Student: The target is a WXG100 family type VII secretion target from Mycobacteriaceae: MSDVLKVDIDGLSAGSSKMAEQSTALSAAHGQSVSSVGAAQSGWVGSSAQALSSLTEHWNTLTAKHTAALDHQAAGMDTSAKMFSYMEERNAETLKAVGEQADRTT

The starting minibinder is: DELKRRILRELRKIRREGRRELRELDNVYDELKRELKRTKRARKRAGGREKRALKRIEKGIKEPMKLTREDQRFMEKFLRILDEVLERMFR

The two are predicted to dock like this:
Amino acid sequence: MSDVLKVDIDGLSAGSSKMAEQSTALSAAHGQSVSSVGAAQSGWVGSSAQALSSLTEHWNTLTAKHTAALDHQAAGMDTSAKMFSYMEERNAETLKAVGEQADRTT
Amino acid sequence: DELKRRILRELRKIRREGRRELRELDNVYDELKRELKRTKRARKRAGGREKRALKRIEKGIKEPMKLTREDQRFMEKFLRILDEVLERMFR
Repeated sequence: MSDVLKVDIDGLSAGSSKMAEQSTALSAAHGQSVSSVGAAQSGWVGSSAQALSSLTEHWNTLTAKHTAALDHQAAGMDTSAKMFSYMEERNAETLKAVGEQADRTT
Repeated sequence: DELKRRILRELRKIRREGRRELRELDNVYDELKRELKRTKRARKRAGGREKRALKRIEKGIKEPMKLTREDQRFMEKFLRILDEVLERMFR
């Protein structure tokens, strides 16, 4: 007997979309921030320019890790919602078959 | 049955990877926090173009720090659902 779960499948799908949207928004905001820093650093030379470039590169890496985590989790949420939906369909078919068999044995 | 076992394996993989992503976001948060502290100290000593650039970096770090915690909370909600599903359906 399946323990039919009252999972909010639409909620999971909406959550997946929201997380993917947050990833896109974070990437865009990061790009704008980096552009603003580039404009402000115009004319920098020497070790100061190298230090700023190194800091920006580290910041790029952290944003990439953050967006990758969001994208990966969003994909997992979407896949889980599809699997829950499929399991609900299978459980409904099983219950229907059991009911039909019971009717025949009267 | 074989389909139920395949779904179980995939859901467990998603849970494992999701927990890994939570730990990754903890690391991202900690690294951002360290960069924020360094940036604030450097900004206070800098002038001119360097100060303006560091100020923009500081702003650019604060927002993803906030989002990291919000995203972790959202991921934790999903993983709790997955834990309950796995515990109840696939004992």

Tutor: Every structure and outcome here comes from computational prediction, not from an assay.

Student: Binder Glu10 rests on target Met83, and binder Phe90 on target Met87. If I introduce Glu10Ala/Phe90Leu, does predicted binding go down?

Tutor: Yes, sharply, and no reliable pose emerges. Both side chains shrink, possibly uncovering the methionines. The starting design remains the template, our best so far.

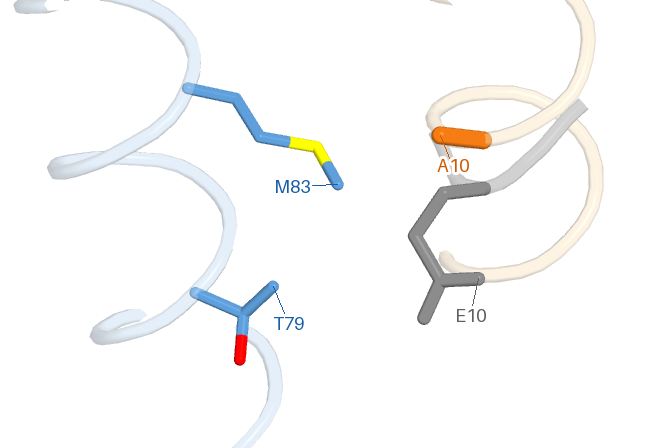
Glu10Ala overlaid on the earlier pose near Thr79 and Met83, with the old side chain gray, the new orange and target residues blue. These views use one predicted model apiece and draw its polar contacts as dashes; the discussion ignores those that don't recur across predictions.

Student: Thr68 grazes target His66, and Val85 contacts target Leu5 and Phe84. Does Thr68Ser/Val85Ile weaken the interaction?

Tutor: No, it is predicted to be essentially unaffected, so the template stays. Ser68 still grazes, and Ile85 keeps Phe84 but leaves Leu5. These conservative swaps seem tolerated.

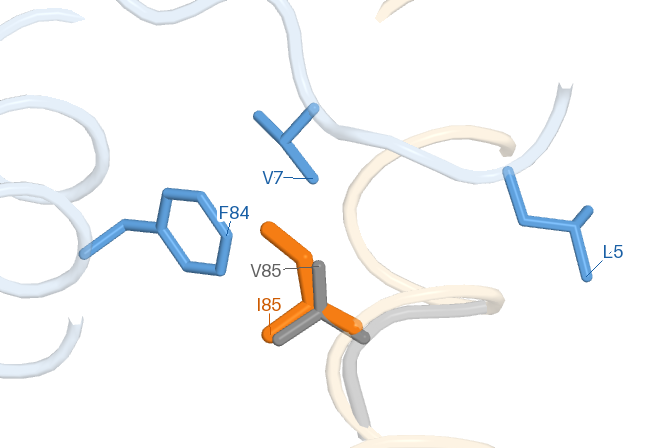
Val85Ile with target Leu5, Val7 and Phe84.

Student: Glu31 hydrogen-bonds to target His58, and both it and Leu32 touch target Leu62. How does Glu31Met/Leu32Asp compare with the template?

Tutor: It is predicted to bind far more weakly. Met31 keeps Leu62, but binder positions 31 and 35 both lose their bonds to His58. Asp32 hardly reaches Leu62, and a charge probably suits that greasy neighbor poorly.

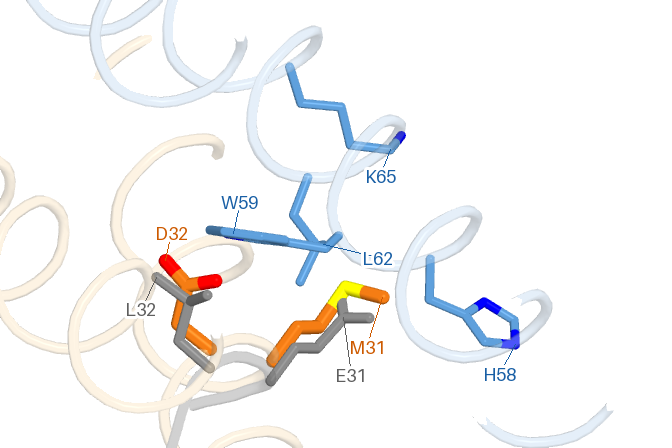
Glu31Met/Leu32Asp with target His58, Trp59 and Leu62.

Student: Leu32 meets target Leu62, and Ile61 meets target Trp59. True or false: Leu32Ile/Ile61Thr would boost affinity.

Tutor: False; predicted affinity plunges, with no dependable pose. Isoleucine's branching may fit badly, or threonine may be too small and polar for the tryptophan.

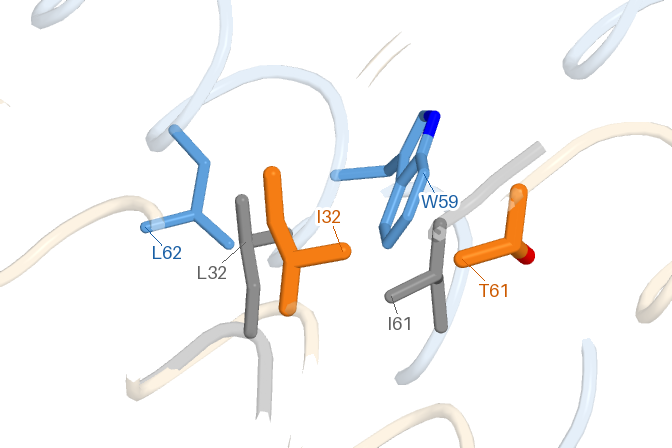
Leu32Ile/Ile61Thr with target Trp59 and Leu62.

Student: Glu24 lies against target Lys65, and Phe74 against target Gly15, Met19 and Met77. Is binding worse or better with Glu24Leu/Phe74Leu?

Tutor: Much worse, as modelled. Leu24 still touches Lys65 but cannot complement its charge. Leu74 contacts target Lys18 and Met19, perhaps lacking the reach to fill the ring's place.

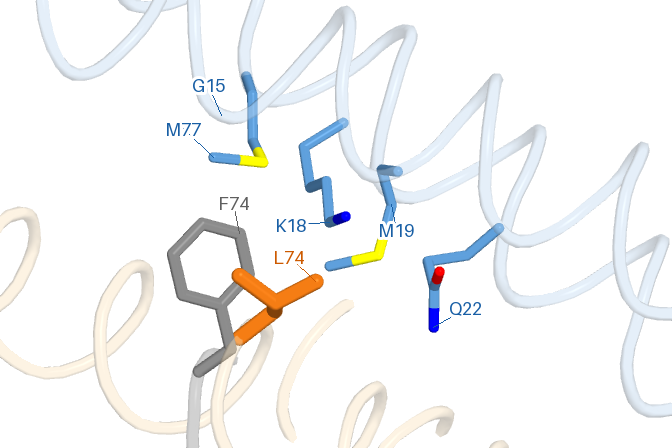
Phe74Leu with target Gly15, Lys18, Met19 and Met77.

Student: Thr68 brushes target His66, and Met89 touches target Leu5 and Met87. With Thr68Ala/Met89Phe, does binding go down?

Tutor: No, the prediction goes up, and this becomes the template. Ala68 still only brushes His66, while Phe89 leans on Met87. Alanine may steady the helix, or the ring may pack better; the contacts don't settle it.

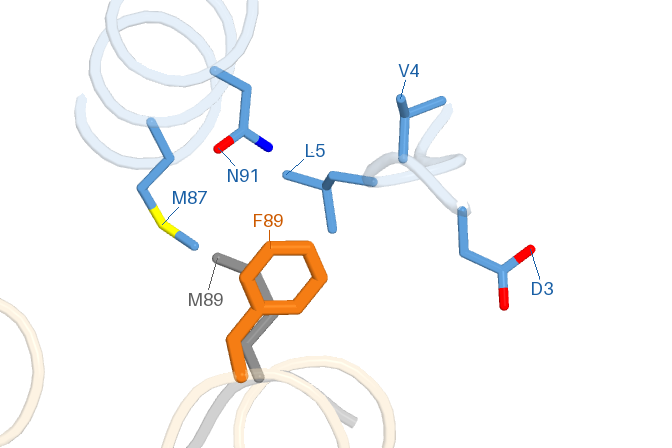
Met89Phe with target Leu5 and Met87.

Student: Leu11 sits among target Ser80, Met83 and Phe84. Glu35 touches target Leu55 and hydrogen-bonds to target His58. Does Leu11Tyr/Glu35Leu weaken the interaction?

Tutor: Yes, greatly, in the prediction. Tyr11 keeps only Phe84, suggesting the ring fits poorly. Leu35 adds target Trp59 but cannot bond to His58.

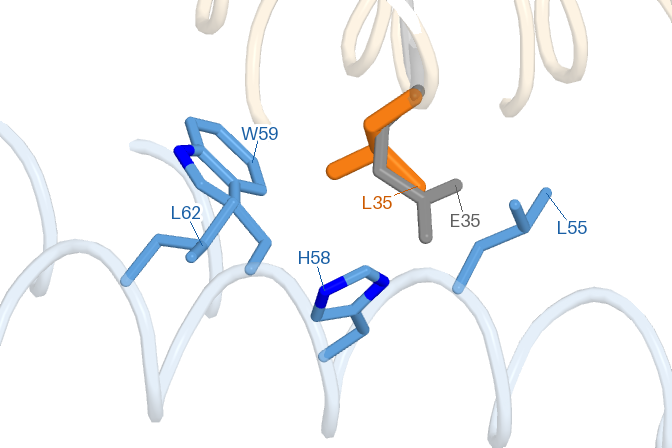
Glu35Leu with target Leu55, His58 and Trp59.

Student: Take Leu11 again, on target Ser80, Met83 and Phe84, plus Val28, which skims target Leu62, Lys65 and His66. How does Leu11His/Val28Thr compare?

Tutor: Predicted binding is far weaker, and the pose shifts. His11 has no stable contact, and Thr28 only skims His66. Polar groups probably suit this hydrophobic face badly.

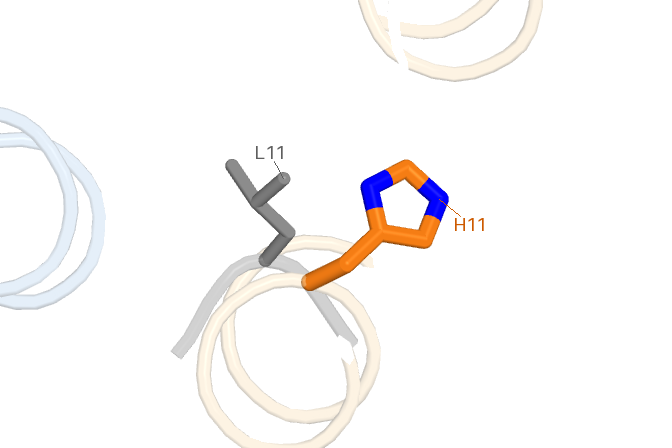
Leu11His with the old binder overlaid on the new pose and no target residue near enough to draw.

Student: Asp1 has no lasting target contact, while Glu35 meets target Leu55 and His58. True or false: Asp1Ser/Glu35Leu would raise affinity.

Tutor: False; computed affinity goes down. Ser1 stays free, and Leu35 again gains target Trp59 while losing the His58 bond. That makes position 35 the likelier cause.

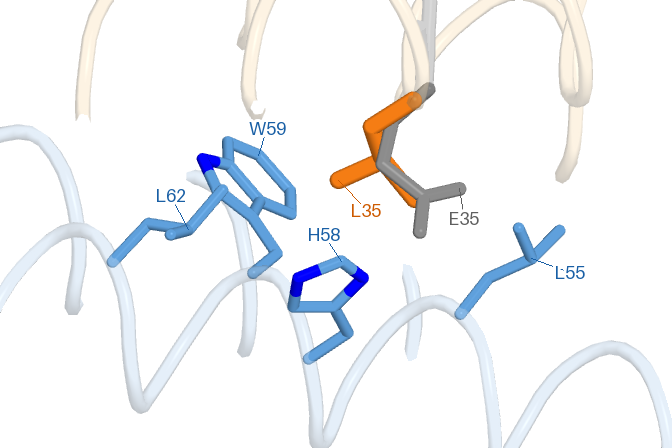
Glu35Leu with target Leu55, His58, Trp59 and Leu62.

Student: Phe74 covers target Gly15, Met19 and Met77; Phe78 covers target Leu12, Gln73, Gly76, Met77 and Ser80. Is Phe74Met/Phe78Tyr worse or better?

Tutor: Neither, by prediction, so the template stands. Met74 meets target Lys18, Met19 and Gln22, while Tyr78 moves to target Gly11, Gly15, Met19 and Met77. Tyrosine may compensate by covering Phe74's old patch.

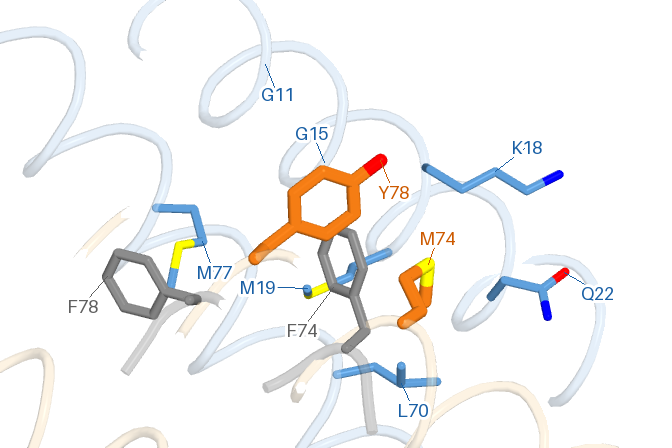
Phe74Met/Phe78Tyr with target Gly15, Met19, Gln22 and Met77.

Student: Glu24 touches target Lys65; Asp71 bonds to target His66 and touches target Leu70. If I introduce Glu24Tyr/Asp71Asn, does binding drop?

Tutor: Yes, predicted binding drops steeply. Tyr24 loses steady contact, though Asn71 keeps both partners. Each mutation removes a negative charge, which may matter near Lys65 and His66.

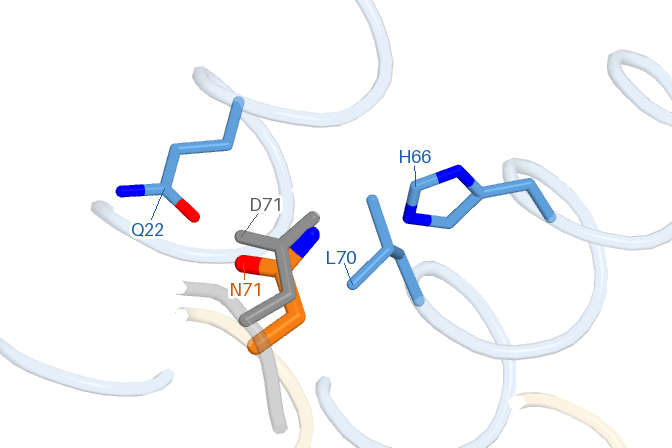
Asp71Asn with target Gln22, His66 and Leu70.

Student: Asp1 is free, and Glu35 engages target Leu55 and His58. Does Asp1Glu/Glu35Gln weaken the interaction?

Tutor: Yes, the modelled interaction is much weaker, and the binder docks differently. Glu1 stays free, while Gln35 ends up grazing target Gly15, Met19 and Met77. Glutamine has nearly glutamate's shape, so the charge probably helps position the binder.

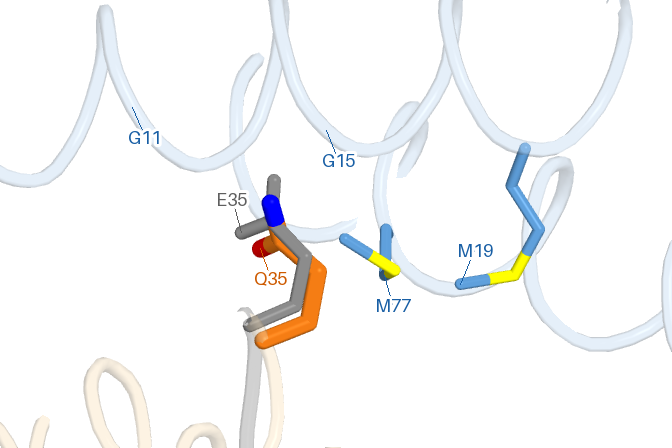
Glu35Gln near target Gly15, Met19 and Met77, with the old binder overlaid on the new pose.

Student: Glu21 touches target Ala69 and hydrogen-bonds to target His72. How does changing it along with the free Asp1, in Asp1Leu/Glu21Arg, compare?

Tutor: It is expected to bind more weakly. Leu1 makes no steady contact, and Arg21 keeps both neighbors but loses the bond. This histidine may also prefer an acidic partner.

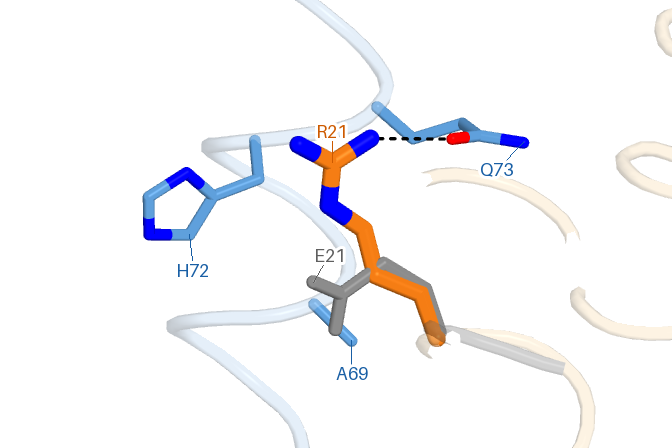
Glu21Arg with target Ala69, His72 and Gln73.

Student: Glu31 and Glu35 both bond to target His58, and touch target Leu62 and Leu55 respectively. True or false: Glu31Ala/Glu35Lys would boost affinity.

Tutor: False; predicted affinity falls. Ala31 keeps only Leu62. Lys35 retains Leu55 and even bonds to His58, hinting that a hydrogen bond cannot replace the lost negative charges.

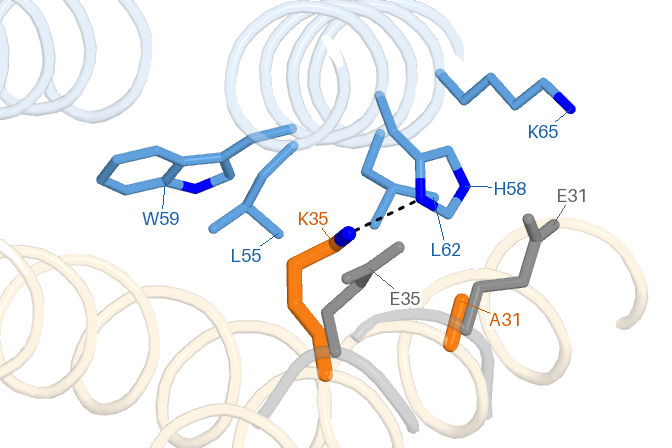
Glu31Ala/Glu35Lys with target Leu55, His58 and Leu62.

Student: Leu32 contacts target Leu62, and Val85 contacts target Leu5 and Phe84. Is binding worse or better with Leu32Ile/Val85Ala?

Tutor: Worse, in the prediction. Ile32 scarcely reaches Leu62, and Ala85 keeps only Phe84. Ile85 also gave up Leu5 without apparent cost, so I suspect position 32 more.

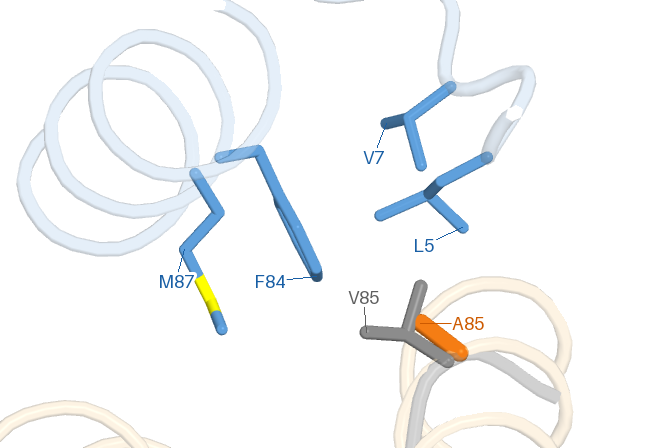
Val85Ala with target Leu5, Val7 and Phe84.

Student: Leu54 has no steady target contact, and Pro64 just brushes target Leu26, Trp59 and His66. With Leu54Phe/Pro64Gln, does binding go down?

Tutor: No, predicted binding goes up, making this the template. Phe54 settles against target Ala51, Leu52 and Leu55. Gln64 touches Leu26 and hydrogen-bonds to target Trp59, Thr63 and His66. Both plausibly fill unused space, and removing proline may help the helix, but their contributions can't be separated.

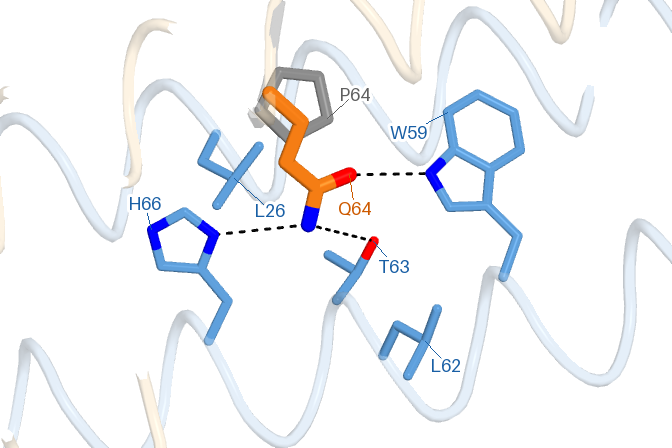
Pro64Gln with target Leu26, Trp59, Thr63 and His66.

Student: Ile61 rests on target Trp59, and Leu67 on target Gln22, Leu26 and His66. Does Ile61Met/Leu67Tyr weaken the interaction?

Tutor: No, it is essentially unchanged in the model, and we keep the template. Met61 holds Trp59, while Tyr67 only grazes its neighbors. Small gains and losses elsewhere may cancel.

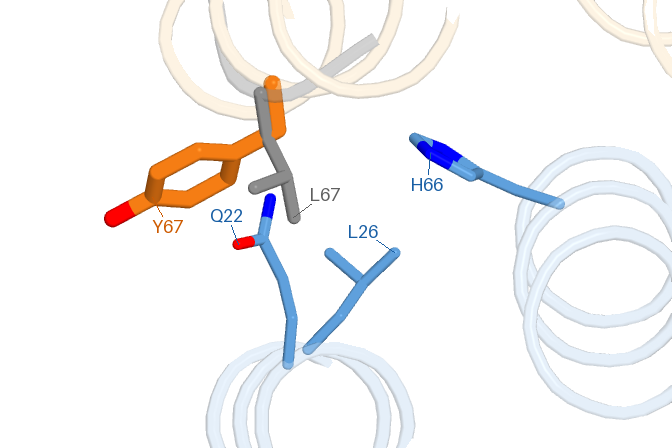
Leu67Tyr with target Gln22, Leu26 and His66.

Student: Ile7 touches target Met83 and Met87, and Glu31 now touches only target Leu62. How does Ile7Val/Glu31Gln compare?

Tutor: It is predicted to bind about as the template does, so it isn't kept. Both residues retain their contacts. Glu31 has no His58 bond in this template, which may make its charge dispensable.

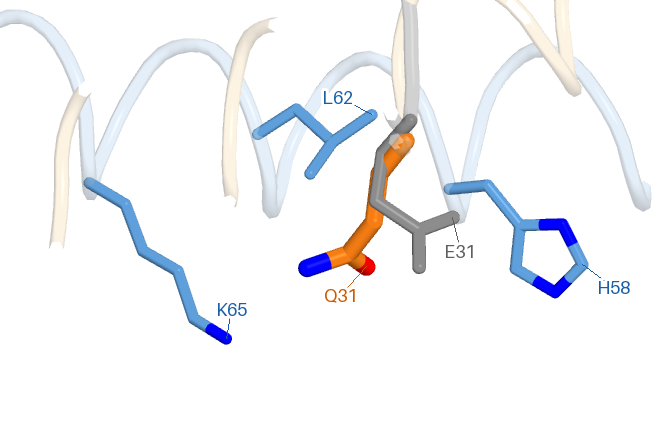
Glu31Gln with target His58, Leu62 and Lys65.

Student: Ala42 skims target Leu55, and Ile61 rests on target Trp59. True or false: Ala42Val/Ile61Leu would boost affinity.

Tutor: False; predicted affinity stays level. Leu61 keeps Trp59. Val42 reaches target Ala51, but binder Phe54 trades that contact for target Trp44, so the packing seems merely redistributed.

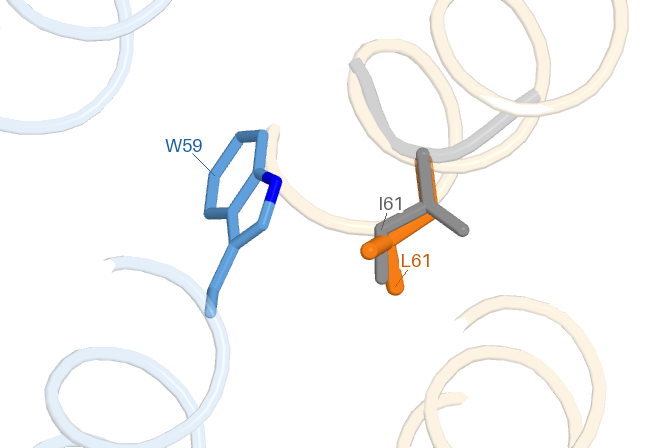
Ile61Leu with target Trp59.

Student: Which design comes out best?

Tutor: The one carrying Leu54Phe/Pro64Gln/Thr68Ala/Met89Phe, which has a confidently modelled interface and is predicted to bind better than the start: DELKRRILRELRKIRREGRRELRELDNVYDELKRELKRTKRARKRAGGREKRAFKRIEKGIKEQMKLAREDQRFMEKFLRILDEVLERFFR

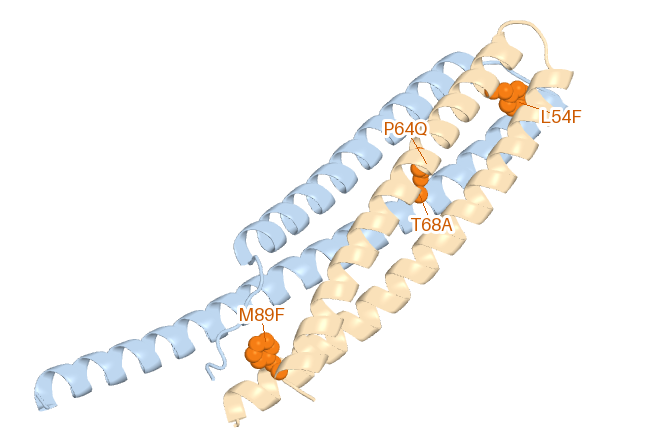
The final complex, with the target pale blue, the binder pale orange and the changed side chains as orange spheres.

Student: What does this target want from a binder?

Tutor: The mutations came in pairs, so single-position lessons are inferences. The predictions favor a long hydrophobic face: binder Leu11 at target Met83 and Phe84, Leu32 at target Leu62, and isoleucine, leucine or methionine at binder position 61 against target Trp59. Large side chains at binder positions 74 and 78 cover the patch around target Met19 and Met77.

They also favor acids beside the target's histidines, especially binder Glu35 at His58 and probably Glu21 at His72. Binder Glu24 and Asp71 are worth keeping too. The predicted gains come with Phe54, on the target's Leu52 and Leu55 patch, paired with hydrogen-bonding Gln64, and with Phe89 paired with Ala68.

Conservative swaps at binder positions 7, 31 and 85 look tolerable. The predictions argue against polar rings at 11, aspartate or isoleucine at 32, threonine at 61, replacing Glu35, and shrinking Glu10 and Phe90 together.